# Side-chain replacements in an antibody Fv against a pyrophosphokinase

The starting design is an antibody Fv modelled against 2-amino-4-hydroxy-6-hydroxymethyldihydropteridine pyrophosphokinase from Xanthomonadales. Its heavy-chain loops span strand, helix and loop residues near the target's C-terminus, while the light chain meets a helical stretch. Predictions, rather than measurements, supply all the structures and binding effects described here.

Target: MKTDTTTSLSEMSPRVLLMLGSNVDAEQQLDAAMRLLDGQFGVIQRSGRHWTPAAGSTDAPAYLNQAVVIRSKLDRVRLRERLRAVESQLGRRRPSPEPGLCPIDIDAVGRWLPEFEVWDTKSYTAQYAQLPLRDIAPEGI

Starting design: VH: EVQLLESGPGLVKPSQTLSLTCTVSGGSVSSLFYLWSWIRQHPGKGLEWIGYIFLKETTNYNPSLKSRVAMSVDTSKNQFSLTLSSVTAADTAVYYCARLYIFRGYFGIWGQGTLVTVSS VL: DIQMTQSPSSLSASVGDRVTIACRASQSINQWVNWYQQKPGKAPKLLIYAASNLHSGVPSRFSGSGSGTDFTLTISSVRPEDFATYFCQQAYSFPLTFGQGTKVDIK

Here is the predicted structure of the unmutated complex.
């Protein structure tokens, strides 16, 4: 018999806020990233998708951005390694062979443990994050 | 009850630096949900967002003012501050500090405002 | 930068009148407009956020509507305390920008 105890332990893993972006085949890339993240961690919440201009560059295509909440017990360093593996699987290369093009970018922004803490203040306050964060935020905060 | 109060000189001479401090009471300047902002209102004109500071280090400034603006936080005094360098008469305005709610993009709490006049 | 243009710049109204103030954005901002009331010598006060949501403590005679580029603030029956200047503000992208204001005067 599968018990609530096993499910409860999995459900008690810390929530981690991710910010995803893509400016190349963006809908398909975000869909693929979502499947990989759901398979590896479990996606428990996601924002709508919102277009923003590429930061700083005048010629790069617009980004499609989405916030995602996953569960993970990994520390920040190990989580970043796993997220970079997902990026590589989806065609991200470092250094980029085509300046201004980003097939997928996945940033770990912060974590609830149980209080929210910000890991990446730049991502958390960036223009591209504002609308996705509004979709996820609890009412009345 | 969160309250904001501006303080600083009301008269500044051209080419000098305008300095203002906002004291936060009833809440923490280190909140993760608010962008601590400055907004000014020119005589007979509308409101202009100057910028915000988040925590001690993350700032975003209106491009129209970016070269002359700096902001800082003093967590021990629960204050955030604005400096505007090389002022001219065009910088005469009522200056407000305000608390921007990051998840809805609104200014829910404002200071009372302080008039700063730039005059020789 | 996103420009916010209010109309009219001023209007006169009698107590009990229905007042409508328009705000137009220079590009689509979805529902991300906020409205403020400012009385002389006072700071602005938030009335409406995200186009149509009443901020806590705001009387129900205030309402907002619109999406995209065209937004409206309505006072269904103006009261003496409503004679003030009203501002819209876009919350879609930085820099945050305000409309020029609409002054509502007593007739």
């Amino acid at each position: 018999m599968k018990t609530d105890t096993t499910t409860s332990l999995s459900e008690m893993s810390p929530r981690v806020l991710l910010m995803l972006g893509s400016n190349v085949d963006a809908e398909q890339q975000l869909d693929a990233a979502m499947r990989l993240l759901d398979g590896q961690f479990g996606v428990i919440q996601r924002s709508g998708r919102h277009w923003t201009p590429a930061a700083g560059s005048t010629d790069a295509p617009a980004y499609l951005n989405q916030a995602v909440v996953i569960r993970s017990k990994l520390d920040r360093v190990r989580l970043r390694e796993r997220l970079r593996a997902v990026e590589s699987q989806l065609g991200r290369r470092r250094p980029s062979p085509e300046p201004g093009l980003c097939p997928i970018d996945i940033d770990a922004v912060g974590r609830w443990l149980p209080e929210f803490e910000v890991w990446d203040t730049k991502s958390y306050t960036a223009q591209y994050a504002q609308l996705p964060l509004r979709d996820i935020a609890p009412e009345g905060i | 009850e969160v309250q904001l109060l501006e303080s600083g000189p009301g008269l500044v001479k051209p080419s000098q630096t305008l300095s203002l401090t906002c004291t936060v009471s009833g809440g923490s300047v280190s909140s993760l949900f608010y962008l601590w902002s400055w907004i000014r209102q020119h005589p007979g004109k509308g409101l202009e967002w100057i910028g915000y500071i988040f925590l001690k280090e993350t700032t975003n400034y209106n491009p129209s003012l970016k070269s002359r603006v700096a902001m800082s936080v003093d967590t021990s005094k629960n204050q955030f501050s604005l400096t505007l360098s090389s002022v001219t008469a065009a910088d005469t305005a009522v200056y407000y500090c305000a608390r921007l709610y990051i998840f809805r993009g609104y200014f829910g709490i404002w200071g009372q405002g302080t008039l700063v006049t730039v005059s020789s | 930068d996103i420009q916010m243009t209010q109309s009219p710049s001023s209007l006169s109204a009698s107590v009990g009148d229905r007042v409508t103030i328009a705000c137009r954005a220079s590009q689509s901002i979805n529902q991300w407009v906020n409205w403020y009331q400012q009385k002389p010598g006072k700071a602005p006060k938030l009335l409406i956020y995200a186009a149509s949501n009443l901020h806590s403590g705001v009387p129900s005679r205030f309402s907002g509507s619109g999406s995209g580029t065209d937004f409206t603030l309505t006072i269904s029956s103006v009261r003496p305390e409503d004679f003030a200047t009203y501002f819209c503000q876009q919350a879609y992208s930085f820099p945050l920008t305000f409309g020029q204001g609409t002054k509502v005067d007593i007739k």

The prefixes H: and L: mark the binder's heavy and light chains, each numbered sequentially; unprefixed residues belong to the target. Each variant is built from and compared with the reference, the best design so far.

## H:T58Y

In CDR-H2, H:T58 hydrogen-bonds to T121 and rests against T125. With tyrosine here, predicted binding goes down sharply. The variant has no reliable modelled placement, so its contacts are unknown, but the ring may be too bulky beside these helical threonines.

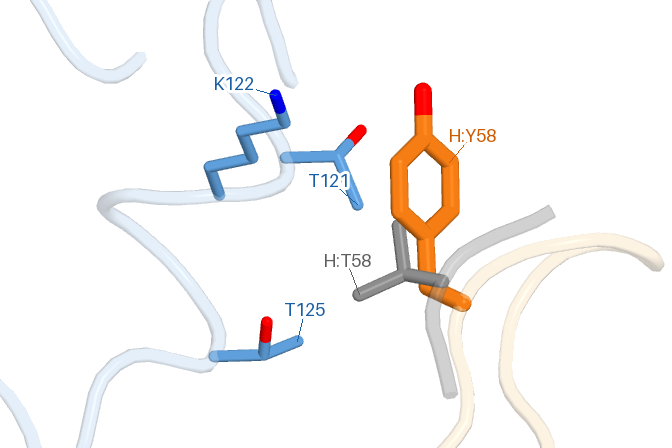
H:T58Y beside T121, K122 and T125, with the old side chain gray, the new one orange and target residues blue. Only one of the repeated predictions is pictured each time, with dashes for its possible hydrogen bonds; a bond that most other predictions lack is treated as absent in the text.

## H:T58V+L:A91S

H:T58 contacts T121 and T125, and L:A91 in CDR-L3 makes a backbone hydrogen bond to R134. With both replacements, the binder's predicted hold tightens, and this variant becomes the reference. H:V58, similar in size to threonine, lies against T121, which gains a hydrogen bond from H:E57. L:S91 adds a side-chain bond to R134, although H:R104 loses its salt bridge with E139. The added hydrogen bonds may help, but neither replacement can be credited alone.

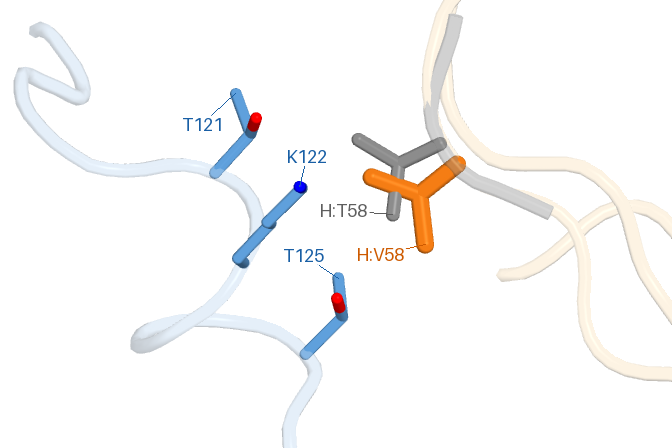
H:T58V with T121, K122 and T125.

## L:Y92W

L:Y92 rests on L131 and makes a backbone hydrogen bond to Q127. The tryptophan variant is predicted to underperform the reference by a wide margin. The L131 contact survives but the Q127 bond does not, suggesting that the larger ring shifts CDR-L3.

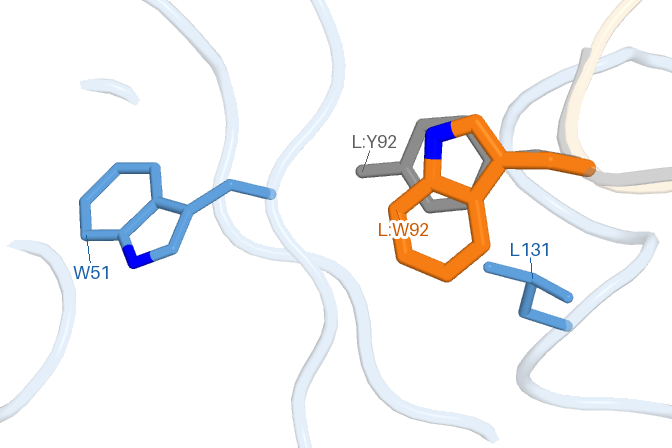
L:Y92W with W51 and L131.

## H:Y52R+H:Y101W

H:Y52 hydrogen-bonds to the T125 backbone, and H:Y101 in CDR-H3 lies against I141. Together, the replacements send predicted binding steeply down. No dependable binding arrangement emerges, so the new charge, the larger ring or both could be responsible.

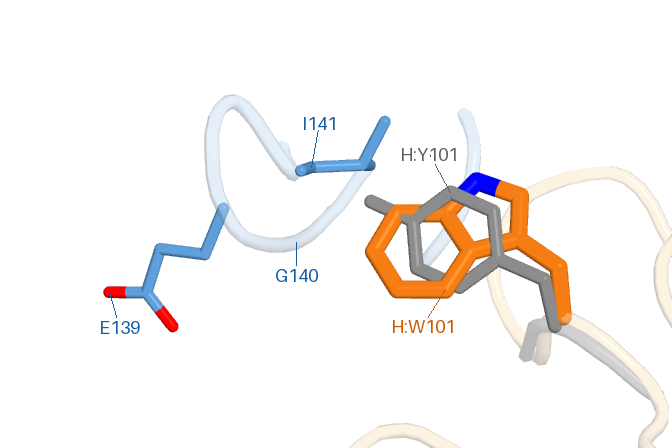
H:Y101W near E139, G140 and I141, with the variant laid onto the earlier design's pose.

## H:Y101F+L:W32Y

H:Y101 contacts I141, while L:W32 in CDR-L1 covers L131 and R134. The modelled hold is essentially unchanged, and the reference stays. L:Y32 keeps both contacts and adds hydrogen bonds to H50 and D135. However, H:F101 only grazes P138, and H:Y52 loses its bond to T125, so gains and losses may cancel.

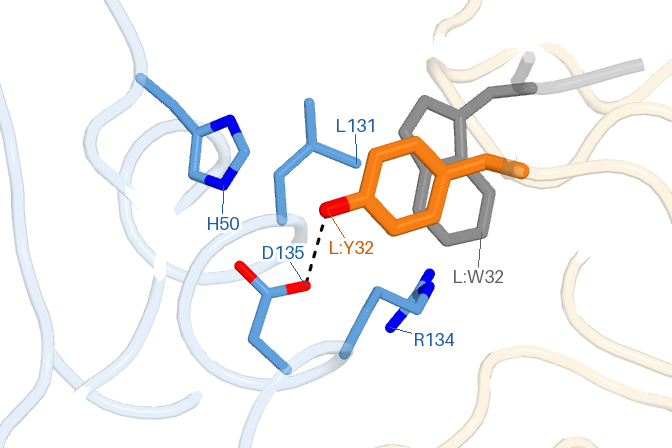
L:W32Y with H50, L131, R134 and D135.

## H:F33Y

In the reference, H:F33 of CDR-H1 only brushes Y124. The tyrosine variant outperforms the reference in predicted binding and takes its place. H:Y33 hydrogen-bonds to W112 and settles against F116 and P138, while H:I102 gains L133 and H:F103 trades A137 for I136. The hydroxyl probably anchors the ring among these largely nonpolar residues.

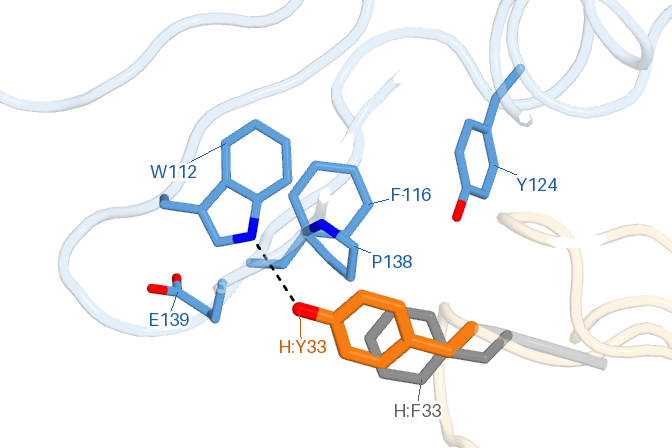
H:F33Y with W112, F116, Y124, P138 and E139.

## H:Y33F+L:N53K

H:Y33 engages W112, F116 and P138, whereas L:N53 in CDR-L2 has no persistent target contact. Predicted binding goes down with this pair. H:F33 returns to brushing Y124, and L:K53 finds no lasting partner. Loss of the W112 bond is the likelier cause, although the lysine is not tested alone.

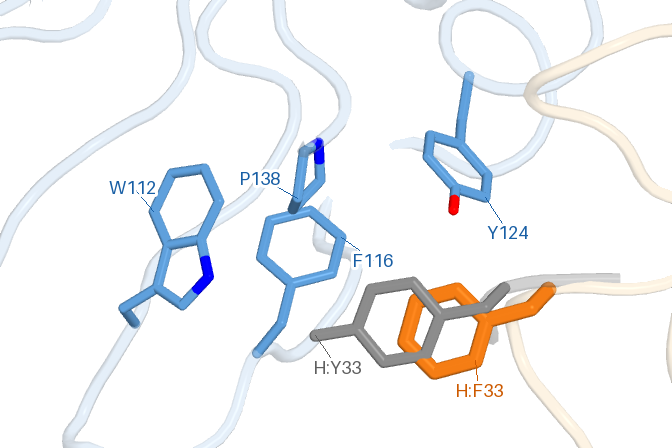
H:Y33F with W112, F116, Y124 and P138.

## H:L32G+L:S93P

H:L32 lies across F116, E117 and V118 and makes a backbone hydrogen bond to Y124; L:S93 scarcely reaches Q127. With these replacements, the predicted hold tightens greatly, giving a new reference. H:G32 keeps the Y124 bond, and L:P93 remains peripheral. H:F54 gains V118, H:V58 regains T121, and H:I102 reaches Q130. Removing leucine may allow closer seating, and proline may stiffen CDR-L3, but their contributions are not separated.

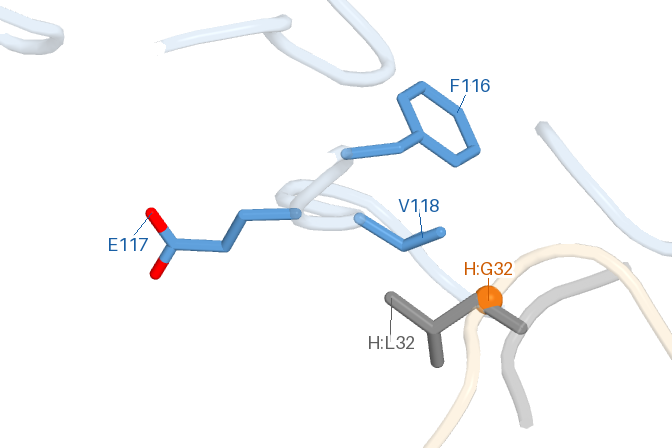
H:L32G with F116, E117 and V118.

## H:G32A+H:Y33F

H:G32 bonds to Y124 through its backbone, while H:Y33 bonds to W112 and contacts F116, P138 and I141. This variant is predicted to underperform the reference. H:A32 keeps the backbone bond and adds F116, but H:F33 retains only F116. The missing hydroxyl again offers a plausible explanation.

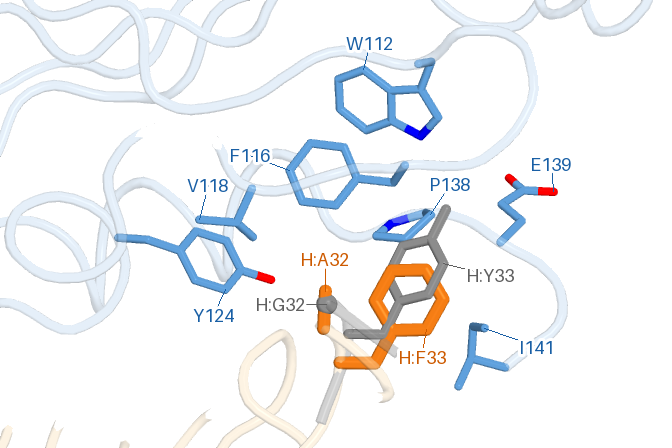
H:G32A+H:Y33F with W112, F116, V118, Y124, P138, E139 and I141.

## H:G32A

Here alanine alone replaces H:G32, whose contact is the backbone bond to Y124. Predicted binding stays about level, and glycine is retained. H:A32 preserves that bond and touches F116. A methyl group therefore appears tolerated, which points to H:Y33F as the source of the preceding loss.

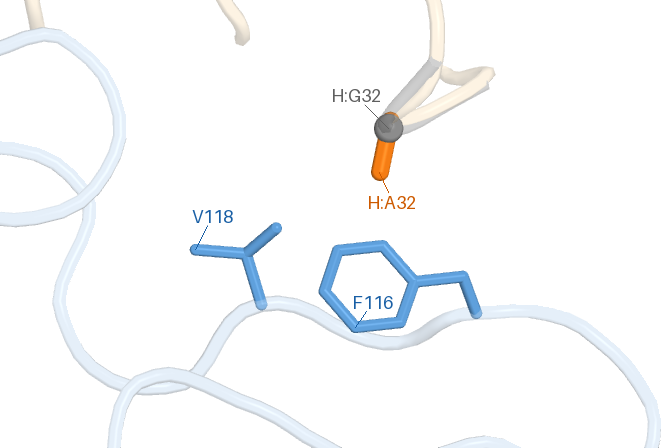
H:G32A with F116 and V118.

## H:F103Y

H:F103 in CDR-H3 nestles among L17, W112, F116, Y124, L133, I136 and P138. With tyrosine, the computed hold is much the same, so the reference stands. H:Y103 hydrogen-bonds to Y124 and gains A137, but loses L17, W112 and F116. The polar bond may merely offset the lost nonpolar packing.

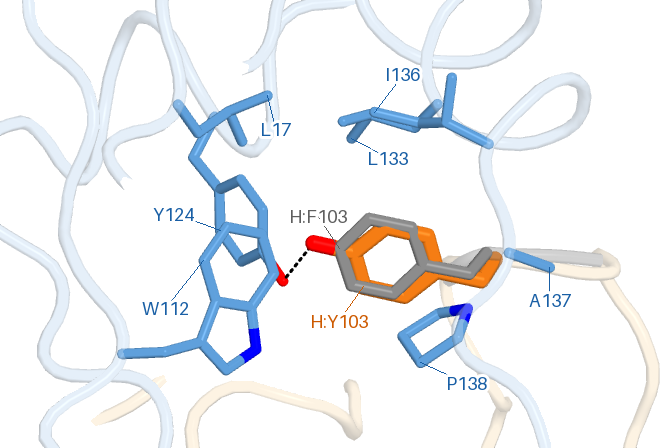
H:F103Y with L17, W112, Y124, L133, I136, A137 and P138.

## H:L55Y+H:G105I

H:L55 skims V118 and T121, and H:G105 makes only marginal contact with R134. The variant's predicted binding parallels the reference, and neither replacement is kept. H:Y55 has no stable partner, while H:I105 leans on R134 and H:R104 recovers its E139 salt bridge. Lost contacts with T121, T125 and Q130 may balance these gains.

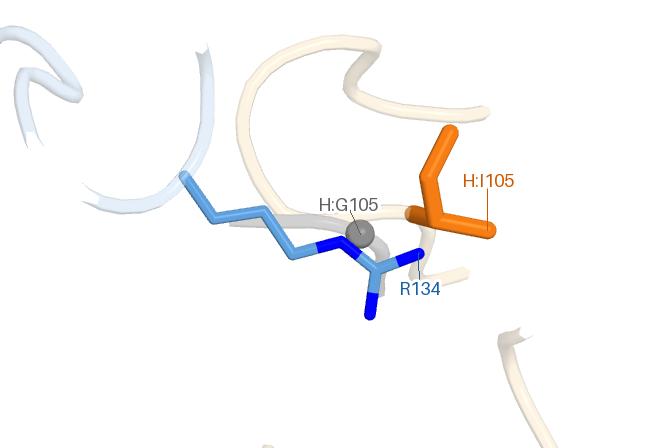
H:G105I beside R134.

## L:S91V

L:S91 hydrogen-bonds to R134 through both backbone and side chain. With valine, predicted binding stays put, as does the reference. L:V91 retains only the backbone bond, while H:R104 pairs with E139. The serine hydroxyl thus seems dispensable, or the salt bridge compensates for it.

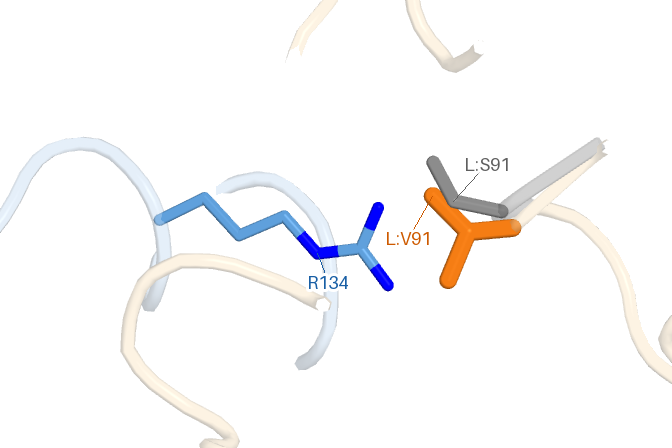
L:S91V beside R134.

## H:G32W+H:F54Y

H:G32 bonds to Y124, and H:F54 in CDR-H2 covers V118, T121, Y124 and T125. With both enlarged, the predicted hold loosens. H:W32 keeps the Y124 bond, spreads over F116, E117 and V118, and bonds to the F116 backbone. Yet H:Y54 loses V118 and H:Y33 loses P138. Bulk at H:32 may crowd its neighbours, though the added hydroxyl at H:54 could also contribute.

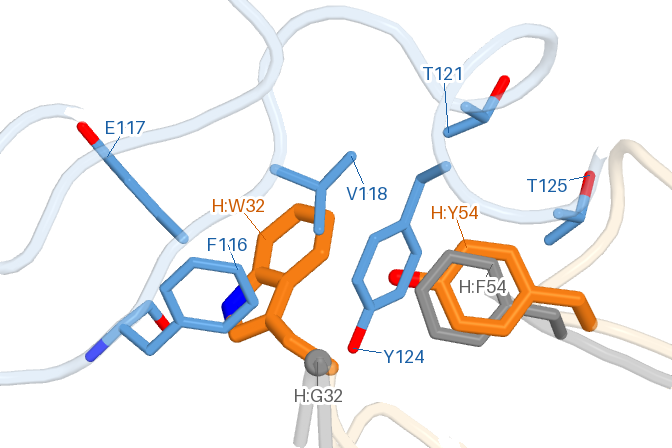
H:G32W+H:F54Y with F116, E117, V118, T121, Y124 and T125.

## H:Y33S+L:F94Y

H:Y33 engages W112, F116, P138 and I141, and L:F94 makes a backbone hydrogen bond to Q127. The variant is predicted to fall far short of the reference. L:Y94 preserves its bond, but H:S33 only grazes Y124, and H:F103 loses F116 and I136. Serine probably lacks the reach to substitute for tyrosine, although a cost from L:F94Y cannot be excluded.

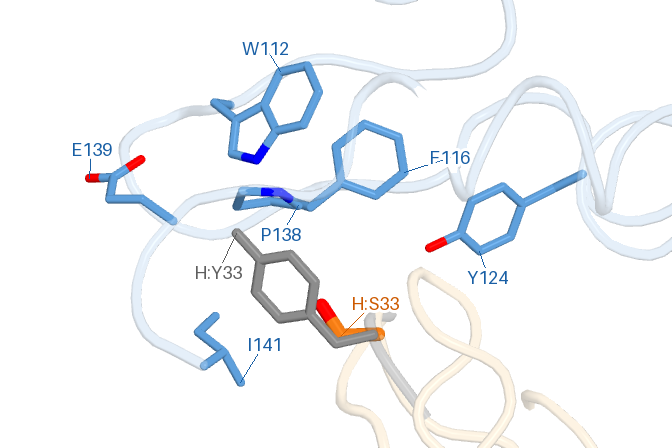
H:Y33S with W112, F116, Y124, P138, E139 and I141.

## Final design and target preferences

The best design carries H:L32G+H:F33Y+H:T58V+L:A91S+L:S93P. Its interface is modelled with confidence, and its predicted binding is far better than that of the starting design.

Final design: VH: EVQLLESGPGLVKPSQTLSLTCTVSGGSVSSGYYLWSWIRQHPGKGLEWIGYIFLKEVTNYNPSLKSRVAMSVDTSKNQFSLTLSSVTAADTAVYYCARLYIFRGYFGIWGQGTLVTVSS VL: DIQMTQSPSSLSASVGDRVTIACRASQSINQWVNWYQQKPGKAPKLLIYAASNLHSGVPSRFSGSGSGTDFTLTISSVRPEDFATYFCQQSYPFPLTFGQGTKVDIK

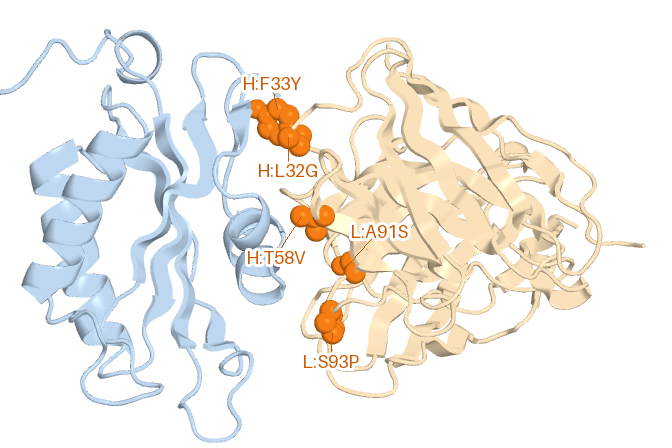
The final complex, with the target pale blue, the binder pale orange and side chains that differ from the start as orange spheres.

The predictions most clearly favor tyrosine at H:33, where a ring meets F116 and P138 and a hydroxyl reaches W112. They favor glycine or alanine at H:32, preserving the backbone bond to Y124, and accept phenylalanine or tyrosine at H:103 against L133, I136 and P138.

Along the helical surface, the favored design places H:F54 and a compact H:V58 by T121, H:I102 against Y124, Q130 and L133, and aromatic L:W32 and L:Y92 on L131. CDR-L3 supplies backbone bonds to Q127 and R134, with either serine or valine tolerated at L:91 and proline at L:93 as part of a beneficial pair.

The predictions argue against tyrosine at H:58, tryptophan at L:92, and removing the ring or hydroxyl at H:33. H:Y52R+H:Y101W and H:G32W+H:F54Y are disfavored as pairs. Added contacts alone do not ensure better predicted binding, since they often come at the expense of existing ones.